Scientist: The target is antibiotic biosynthesis monooxygenase: MFIVHVDFDVAPQDRPHALAVLRMEVEDVRALPGCRSFAPYPDPANPSRISIVHEWETTEAFAAYAASEAFARSGEELRPLMTAPPSSRRFDATLIEDRA

The starting nanobody, numbered sequentially along its chain, is: QVQLQESGGGLVQAGGSLRLSCAASGNIFSIYSMGWYRQAPGKEREFVAAINSKGNTEYADSVKGRFTISRDNAKNTVYLQMNSLKPEDTAVYYCASLNRKYWGQGTQVTVSS

Predicted structure:
């Protein structure tokens, strides 16, 4: 399983706008081949911070998303709001336990 | 080249309704996500509502359940239906593309108590 954590900052007054951009794409991104989850979150302790957690079956599935029009459109809408370049941490992970 | 023109603002009593319209002079709604923003005197401009090219919508928490954004691609127009208006909704309302490239001139909404 391929896991990606994206973090970036916006001005606090822009965070509702940035979250709207991401939330409007969630269902379309989750419908992409190999997408297991895609979830944008506001950081409750830092009013400038947005985190995106997404999970892919393979690195190829993630690469197809990163080349998609949805990714490009979101980037065009988000980039003017970002106060610094986003960070991206990427993990090759094995599910050990899925407990309810 | 693309111009956005808001209309439908005015004076209304608390609890009333208004419908704002935003007409575009070019075909941008199939490409860009569109939104409504507002700015009250002495305050920062704030996000109100957005709609993307597929029709998915999002709202600021302060207006959710009271305001509805919609679009008519054939008319190149985005709408904001504002119900249950409160005095704190008083602001200049702006239509814009979400990439902030295209902006309207704004329309005044005043809600009296």
């Amino acid at each position: 399983m391929f896991i990606v954590h994206v973090d970036f900052d916006v001005a606090p007054q822009d965070r509702p706008h940035a979250l709207a951009v991401l939330r409007m794409e969630v269902e379309d991104v989750r419908a992409l081949p190999g997408c297991r989850s895609f979830a944008p979150y506001p950081d409750p302790a830092n009013p400038s911070r947005i985190s995106i957690v997404h999970e892919w079956e393979t690195t190829e599935a993630f690469a197809a998303y990163a080349a998609s029009e949805a990714f490009a459109r979101s980037g065009e809408e988000l980039r003017p709001l970002m106060t610094a370049p986003p960070s991206s941490r990427r993990f090759d992970a094995t599910l050990i336990e899925d407990r309810a | 080249q693309v111009q956005l023109q808001e209309s439908g603002g005015g004076l209304v009593q608390a609890g009333g309704s208004l419908r704002l319209s935003c007409a575009a002079s070019g075909n941008i709604f199939s490409i860009y996500s569109m939104g409504w923003y507002r700015q009250a005197p002495g305050k920062e401009r704030e996000f109100v509502a957005a709609i993307n090219s597929k029709g998915n919508t999002e709202y600021a928490d302060s207006v959710k359940g009271r305001f509805t954004i919609s679009r008519d691609n054939a008319k190149n127009t985005v709408y904001l239906q504002m119900n249950s208006l409160k005095p704190e909704d008083t602001a200049v309302y702006y239509c814009a593309s979400l990439n902030r490239k295209y902006w309207g001139q704004g329309t005044q909404v005043t809600v009296s108590s």

Colleague: The structures and the direction of every change in binding are computed predictions, with no measurement to confirm them.

Scientist: What does N99S, in the binder's CDR3, do?

Colleague: It makes a poorer predicted binder. Asn99 hydrogen bonds to the target's Glu76 and rests against Glu76 and Glu77. Serine is shorter and only grazes those residues and Pro80, so it probably lacks the reach for this helix. The binder's Lys54 also ends up near a like charge, the target's Arg73. The starting design remains the incumbent.

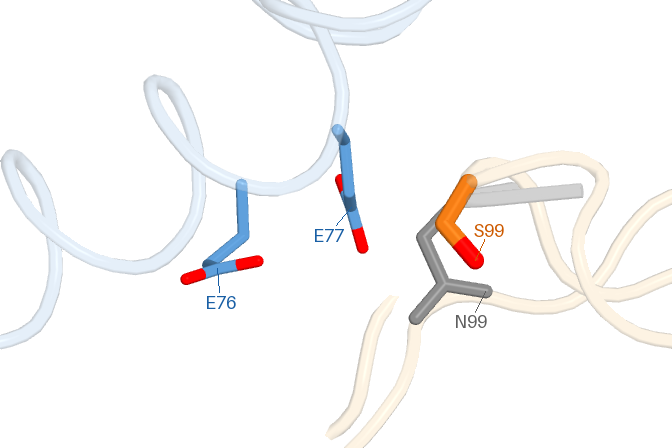
N99S beside the target's Glu76 and Glu77, with the old side chain in gray, the new one in orange and target residues in blue. Dashes in these pictures mark polar contacts in a single prediction; the description keeps to bonds found in a majority of the models.

Scientist: What about N52M, in CDR2?

Colleague: The design ranks far worse. Asn52 lies against the target's Met24 and hydrogen bonds to its backbone. Methionine is longer and has no side-chain donor for that bond, which may be the trouble, though the variant has no reliable pose to inspect.

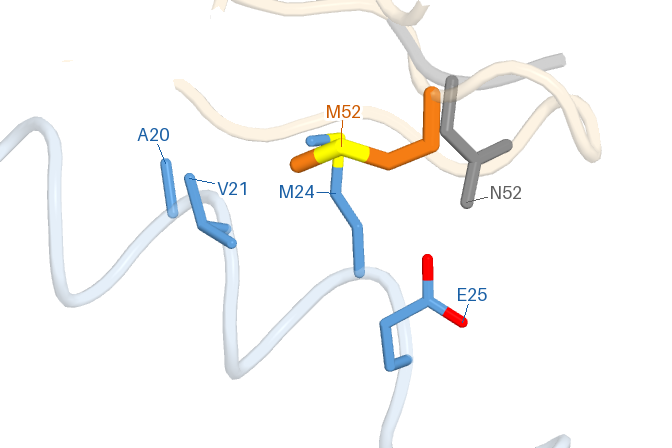
N52M laid onto the earlier design's pose, near the target's Ala20, Val21, Met24 and Glu25.

Scientist: And E58D, also in CDR2?

Colleague: Predicted affinity increases. Glu58 lies along the target's Ala20, Arg23 and Met24 without forming a salt bridge. Aspartate gives up Met24 but pairs with Arg23, so the shorter side chain seems to place its charge better. That apparently outweighs the binder's Lys64 coming near the same arginine and its Leu98 losing side-chain packing on the target's His17. This design becomes the incumbent.

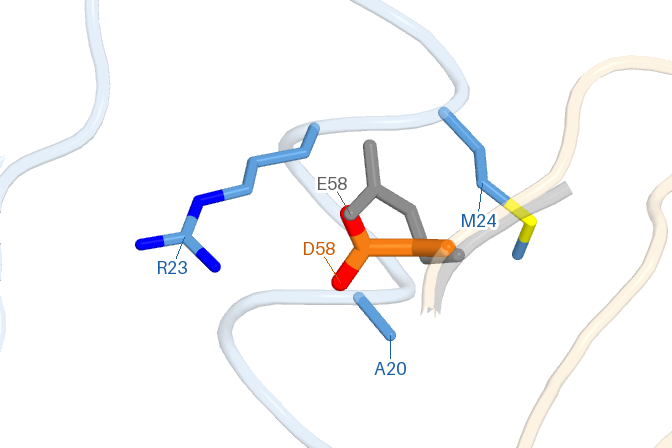
E58D with the target's Ala20, Arg23 and Met24.

Scientist: How does N56R+R100W fare, changing CDR2 and CDR3 together?

Colleague: It is a better predicted binder. Arg56 gives up the asparagine's hydrogen bond to the backbone of the target's Met24, but still touches that residue and reaches salt bridges with Glu27 and Asp28. A long cation suits such an acidic patch. Trp100 keeps the arginine's packing on the target's His17 and Leu81 and adds Asp14. Elsewhere, the binder's Asp58 gains contact with Met24, while its Glu44 loses a hydrogen bond to the target's Gln13. This design cannot divide the credit, and both mutations enter the incumbent.

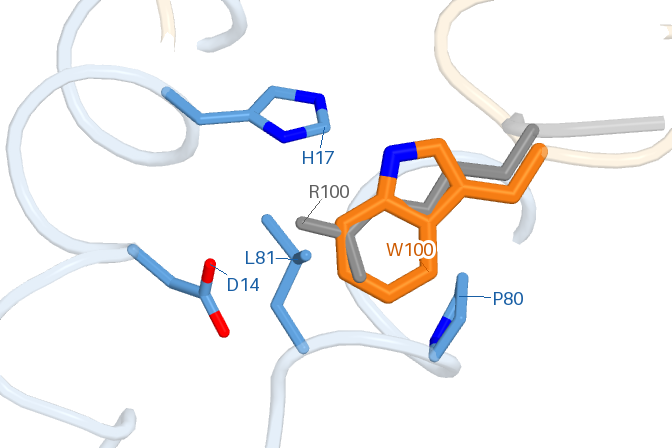
R100W with the target's Asp14, His17, Pro80 and Leu81.

Scientist: What happens with I31L+N99T, in CDR1 and CDR3?

Colleague: The modelled interface deteriorates. The backbone of Ile31 hydrogen bonds to the target's Arg73, whereas Leu31 makes no lasting contact. Thr99 bonds to the backbone of the target's Glu77 but lets go of Glu76. The binder's Phe47 and Leu98 also lose their contacts with His17, and Leu98 leaves Glu77. Either mutation could be responsible, and neither is kept.

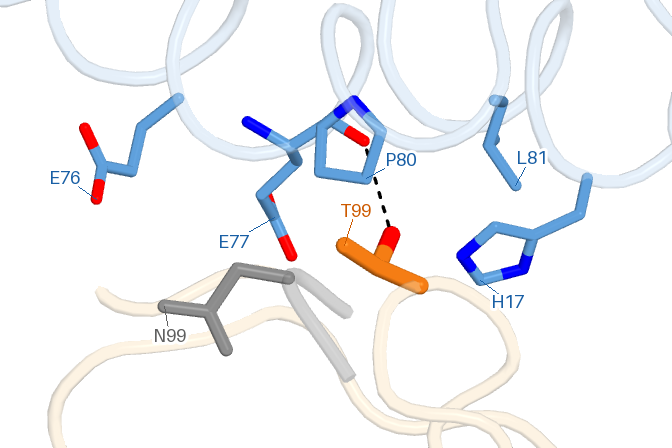
N99T with the target's His17, Glu76, Glu77, Pro80 and Leu81.

Scientist: Suppose the CDR2 mutation is A50V.

Colleague: That ranks worse. Valine touches the target's Met24 just as alanine does, but the binder's Asp58 loses Met24, and its Leu98 loses both the backbone hydrogen bond to His17 and the packing on Glu77. I infer that space is tight here, and that extra bulk shifts the binder on the target.

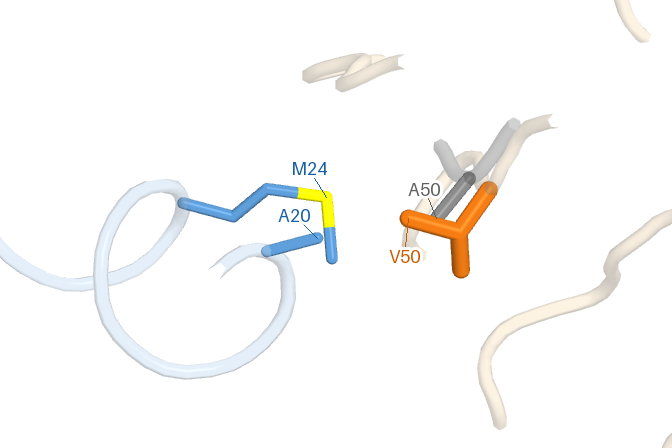
A50V beside the target's Ala20 and Met24.

Scientist: And L98F, in CDR3?

Colleague: Predicted affinity decreases. In the incumbent, Leu98 sits against the target's Val21 and Glu77 while its backbone hydrogen bonds to His17. Phenylalanine retains only Glu77, and the neighboring Asn99 stops packing on Glu76. Both side chains are hydrophobic, so the rigid ring's shape probably fits less well between these helices.

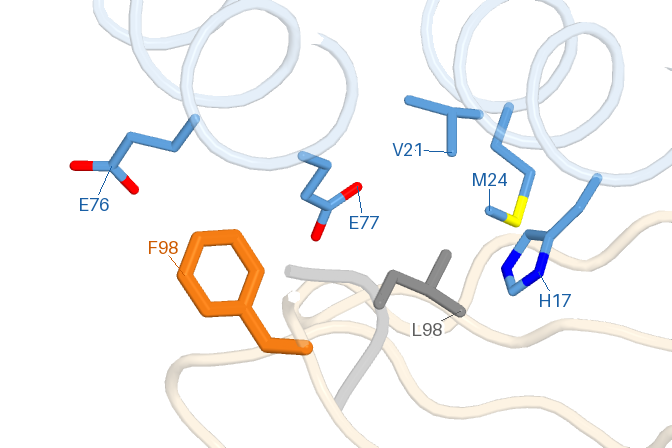
L98F with the target's His17, Val21, Met24, Glu76 and Glu77.

Scientist: What comes of N52H+K54F, both in CDR2?

Colleague: A far poorer predicted binder. The incumbent has Asn52 against the target's Met24 and Lys54 in a salt bridge with Asp28. The mutations put a ring in place of a compact amide and remove the charge that complements Asp28. Either could hurt, but no dependable pose emerges to show how.

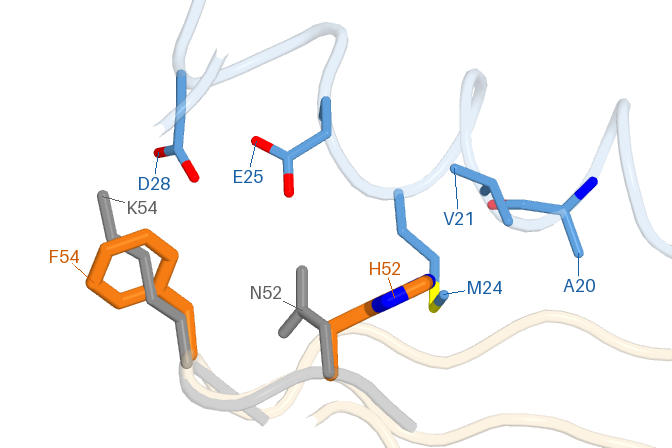
N52H+K54F laid onto the earlier design's pose, near the target's Ala20, Val21, Met24, Glu25 and Asp28.

Scientist: What if R56N restores the original residue there?

Colleague: The design ranks worse. Asparagine regains its hydrogen bond to the backbone of the target's Met24, but forfeits the salt bridges to Glu27 and Asp28. Since Trp100 is unchanged, this isolates position 56: arginine is preferred in its own right, most likely for its charge pairing. Arg56 stays.

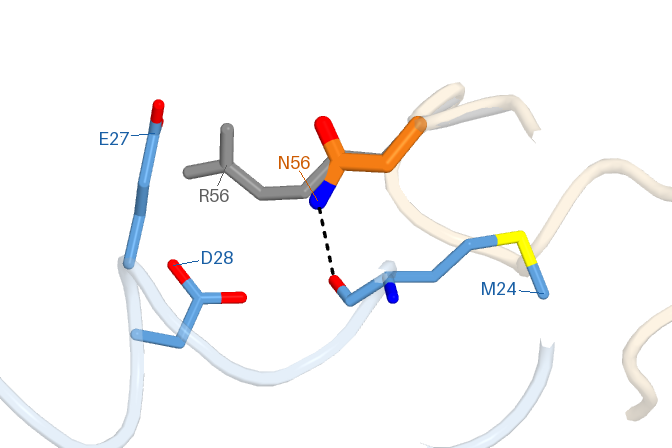
R56N with the target's Met24, Glu27 and Asp28.

Scientist: How about Y32E+N99Q, in CDR1 and CDR3?

Colleague: The modelled interface deteriorates sharply. Tyr32 has no stable contact, and its replacement only brushes the target's Glu77, bringing acid toward acid. Gln99 preserves the amide on a longer arm, yet loses Glu76 and touches only Glu77. The binder's Phe47 comes off His17 and its Leu98 off Glu77, although Lys54 gains contact with the target's Arg73. The two mutations' effects cannot be separated.

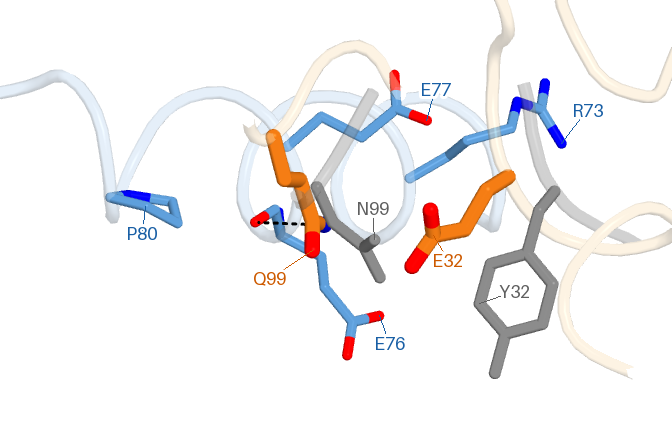
Y32E+N99Q with the target's Arg73, Glu76, Glu77 and Pro80.

Scientist: And N99V by itself?

Colleague: Predicted affinity decreases. Valine's side chain cannot hydrogen bond, and it only skims the target's Glu77 and Pro80. The binder's Tyr32 picks up Glu76, but Leu98 loses its bond to His17 and Trp100 leaves Leu81. Serine, threonine, glutamine and valine all miss the hydrogen bond to Glu76, suggesting that asparagine's length and polarity matter together.

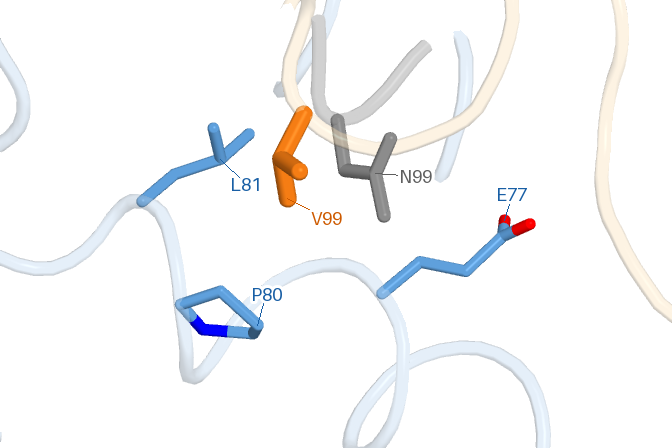
N99V, with the old binder laid onto the new pose, near the target's Glu77, Pro80 and Leu81.

Scientist: What does S33K+W100L do, in CDR1 and CDR3?

Colleague: The modelled interface improves. Ser33 offers a hydrogen bond to the target's Glu77. Lys33 forms salt bridges with both Glu25 and Glu77, linking acids on separate helices, and lies against Met24 too. Leu100 covers less than tryptophan, keeping only His17.

Elsewhere, the binder's Asn52 gains a hydrogen bond to Glu25, Glu44 recovers its bond to Gln13, and Lys101 pairs with Glu76, while Asp58 loses Met24. The lysine at 33 is an appealing explanation, but neither mutation is tested alone. Both pass into the new incumbent.

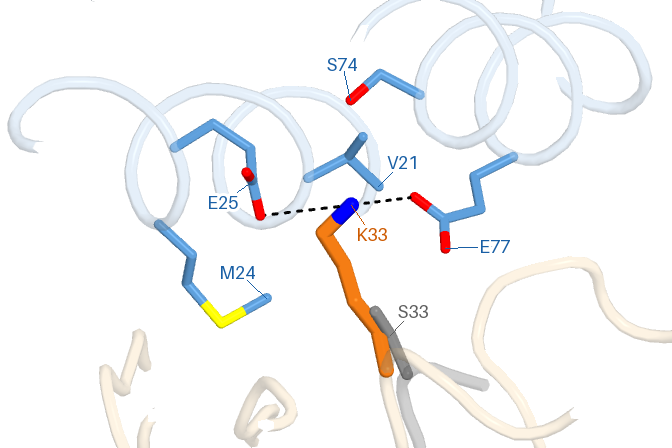
S33K with the target's Val21, Met24, Glu25, Ser74 and Glu77.

Scientist: What about Y32R+D58E, in CDR1 and CDR2?

Colleague: It is a poorer predicted binder. Unlike the tyrosine, Arg32 reaches the target, but it meets Arg73, another positive charge. Glu58 regains Met24 at the cost of the salt bridge to Arg23, and the binder's Arg56 slips off Met24. Both mutations plausibly worsen the charge matching, so the incumbent stands.

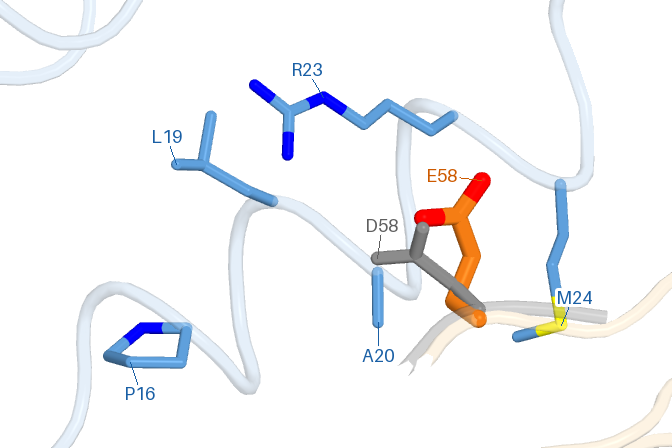
D58E with the target's Pro16, Leu19, Ala20, Arg23 and Met24.

Scientist: And D58E+L100R, which restores two starting residues?

Colleague: That ranks far worse. Glu58 again trades the salt bridge with the target's Arg23 for contact with Met24. Arg100 touches Leu81 as well as His17, and the binder's Lys33 adds Val21, but Asn52 loses its hydrogen bond to Glu25. More packing does not guarantee a better design. The lost polar contacts may contribute, though they don't clearly explain so large a drop.

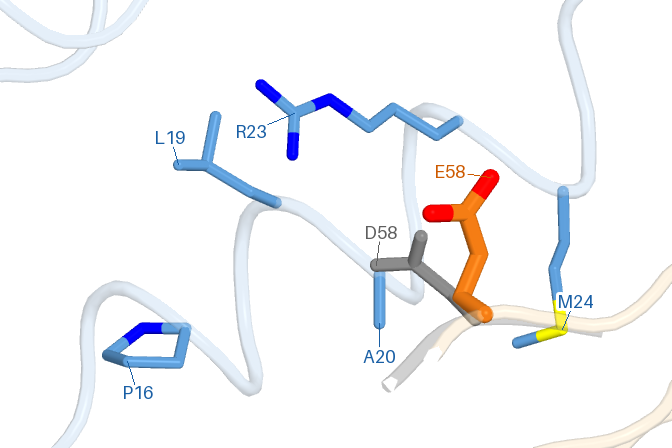
D58E shown against the target's Pro16, Leu19, Ala20, Arg23 and Met24.

Scientist: How does K33D+R56Y compare, in CDR1 and CDR2?

Colleague: Predicted affinity decreases. Asp33 puts a negative charge near the target's Glu25 and Glu77, where lysine forms salt bridges. Tyr56 still lies against Met24 and Glu27, but cannot pair by charge with Glu27 or Asp28. The binder's Asn52 also loses its bond to Glu25, and Leu98 its packing on His17. This fits a preference for cations facing these acids, without showing which mutation costs more.

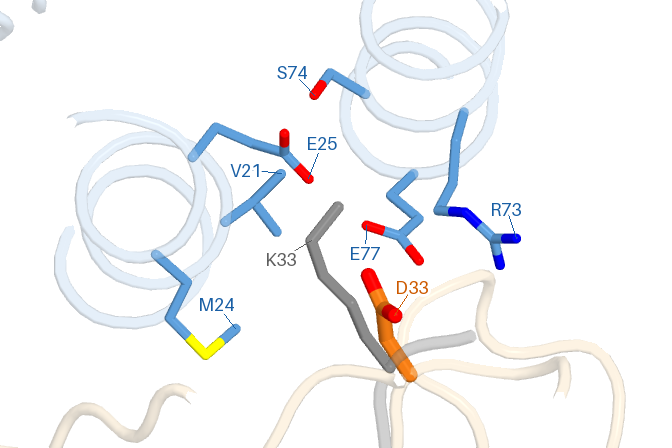
K33D with the target's Val21, Met24, Glu25, Arg73, Ser74 and Glu77.

Scientist: What is the outcome for D58P+L98F, in CDR2 and CDR3?

Colleague: The design is a much poorer predicted binder, and its placement on the target is uncertain. Proline removes the charge that pairs with the target's Arg23 and may distort the binder's strand. Phenylalanine replaces the leucine that nestles against His17 and Glu77, a mutation already unfavorable alone in an earlier incumbent. Both may contribute.

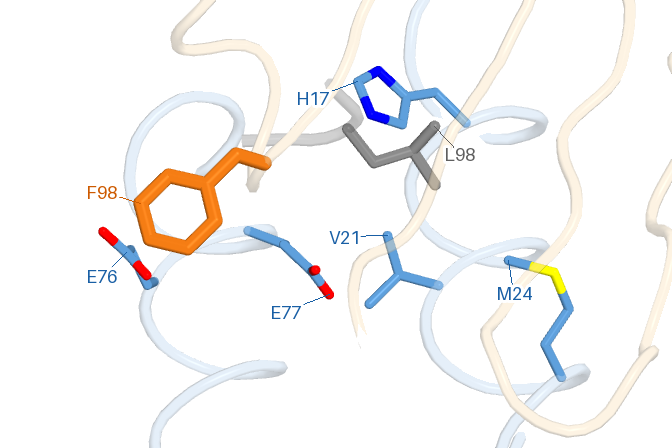
L98F laid onto the earlier design's pose, near the target's His17, Val21, Met24, Glu76 and Glu77.

Scientist: And A50F+R56W, within CDR2?

Colleague: It ranks far worse, with no trustworthy binding pose. Ala50 sits against the target's Met24, where even valine is unfavorable, so phenylalanine may well crowd the site. Tryptophan meanwhile removes the charge with which Arg56 engages Glu27 and Asp28. These are inferences from the incumbent's structure.

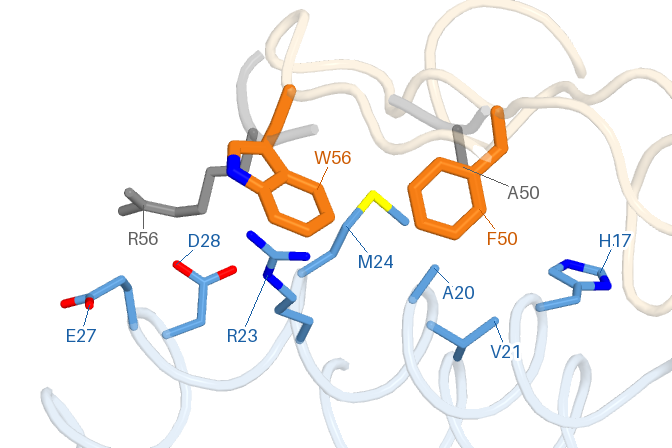
A50F+R56W with the target's His17, Ala20, Val21, Arg23, Met24, Glu27 and Asp28.

Scientist: What does L98N do in CDR3?

Colleague: Predicted affinity decreases steeply, and the binder has no well-defined position. Leu98 packs against the target's His17 and Glu77. Asparagine is roughly similar in shape but polar, and could in principle keep the backbone hydrogen bond to His17. Together with the phenylalanine result, this suggests the site needs both hydrophobicity and a fitting shape.

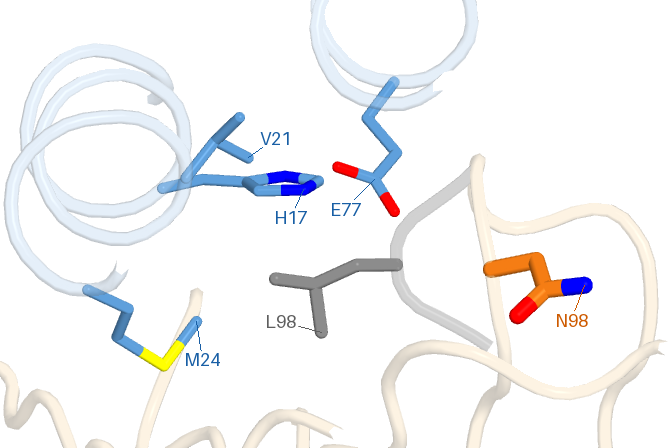
L98N laid onto the earlier design's pose, near the target's His17, Val21, Met24 and Glu77.

Scientist: How about Y32R+I51M, in CDR1 and CDR2?

Colleague: The modelled interface deteriorates greatly. Position 32 makes no persistent contact with either side chain, and position 51 only grazes the target's Met24 before and after. However, the binder's Lys33 loses its packing on Met24 and Glu25 and its salt bridge to Glu25, while Asp58 gains Met24. The mutated residues' own contacts don't explain the result, so they may act indirectly by displacing Lys33.

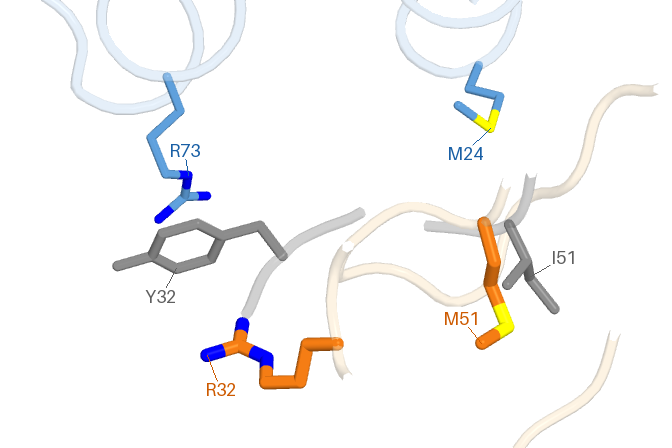
Y32R+I51M with the target's Met24 and Arg73.

Scientist: Which design is best overall?

Colleague: The incumbent carrying S33K+N56R+E58D+R100L relative to the start. It ranks far better than the starting nanobody, and its interface is predicted with confidence.

Its sequence is: QVQLQESGGGLVQAGGSLRLSCAASGNIFSIYKMGWYRQAPGKEREFVAAINSKGRTDYADSVKGRFTISRDNAKNTVYLQMNSLKPEDTAVYYCASLNLKYWGQGTQVTVSS

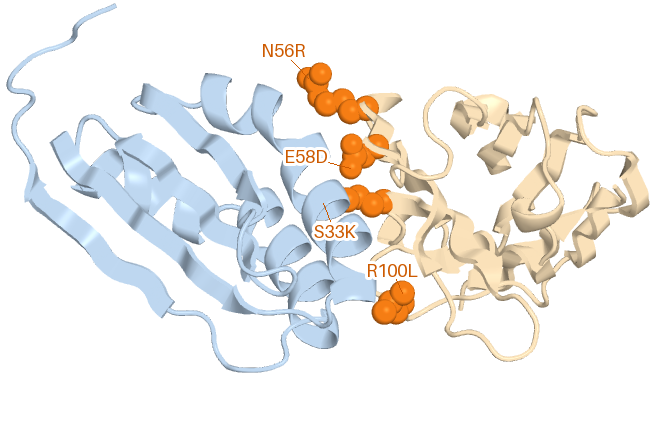
The whole final complex, with the target in pale blue, the binder in pale orange and the side chains that differ from the start as orange spheres.

Scientist: So what does this target want from a binder?

Colleague: The predictions favor charges matched to its helical face. On the binder, that means long cations at 33, facing Glu25 and Glu77, and at 56, facing Glu27 and Asp28, with a short acid at 58 for Arg23. The binder's Lys54 and Lys101 add pairing with Asp28 and Glu76.

They also favor a close fit around the target's Met24 and His17. The binder needs small Ala50 and compact, polar Asn52 at the former, and aliphatic Leu98 at the latter, supported by framework Tyr37 and Phe47. Asparagine is the preferred residue among those tried at 99, although in the final complex it packs against Glu76 and Glu77 without the earlier hydrogen bond. Leucine serves at 100, but its own contribution is unresolved.

The changes to avoid, by these predictions, are extra bulk at 50 or 52, an aromatic or polar residue at 98, a longer acid at 58, and losing the positive charges that face the target's acids. Position 32 also calls for caution, since every design that puts a charge there ranks worse, though always alongside another mutation.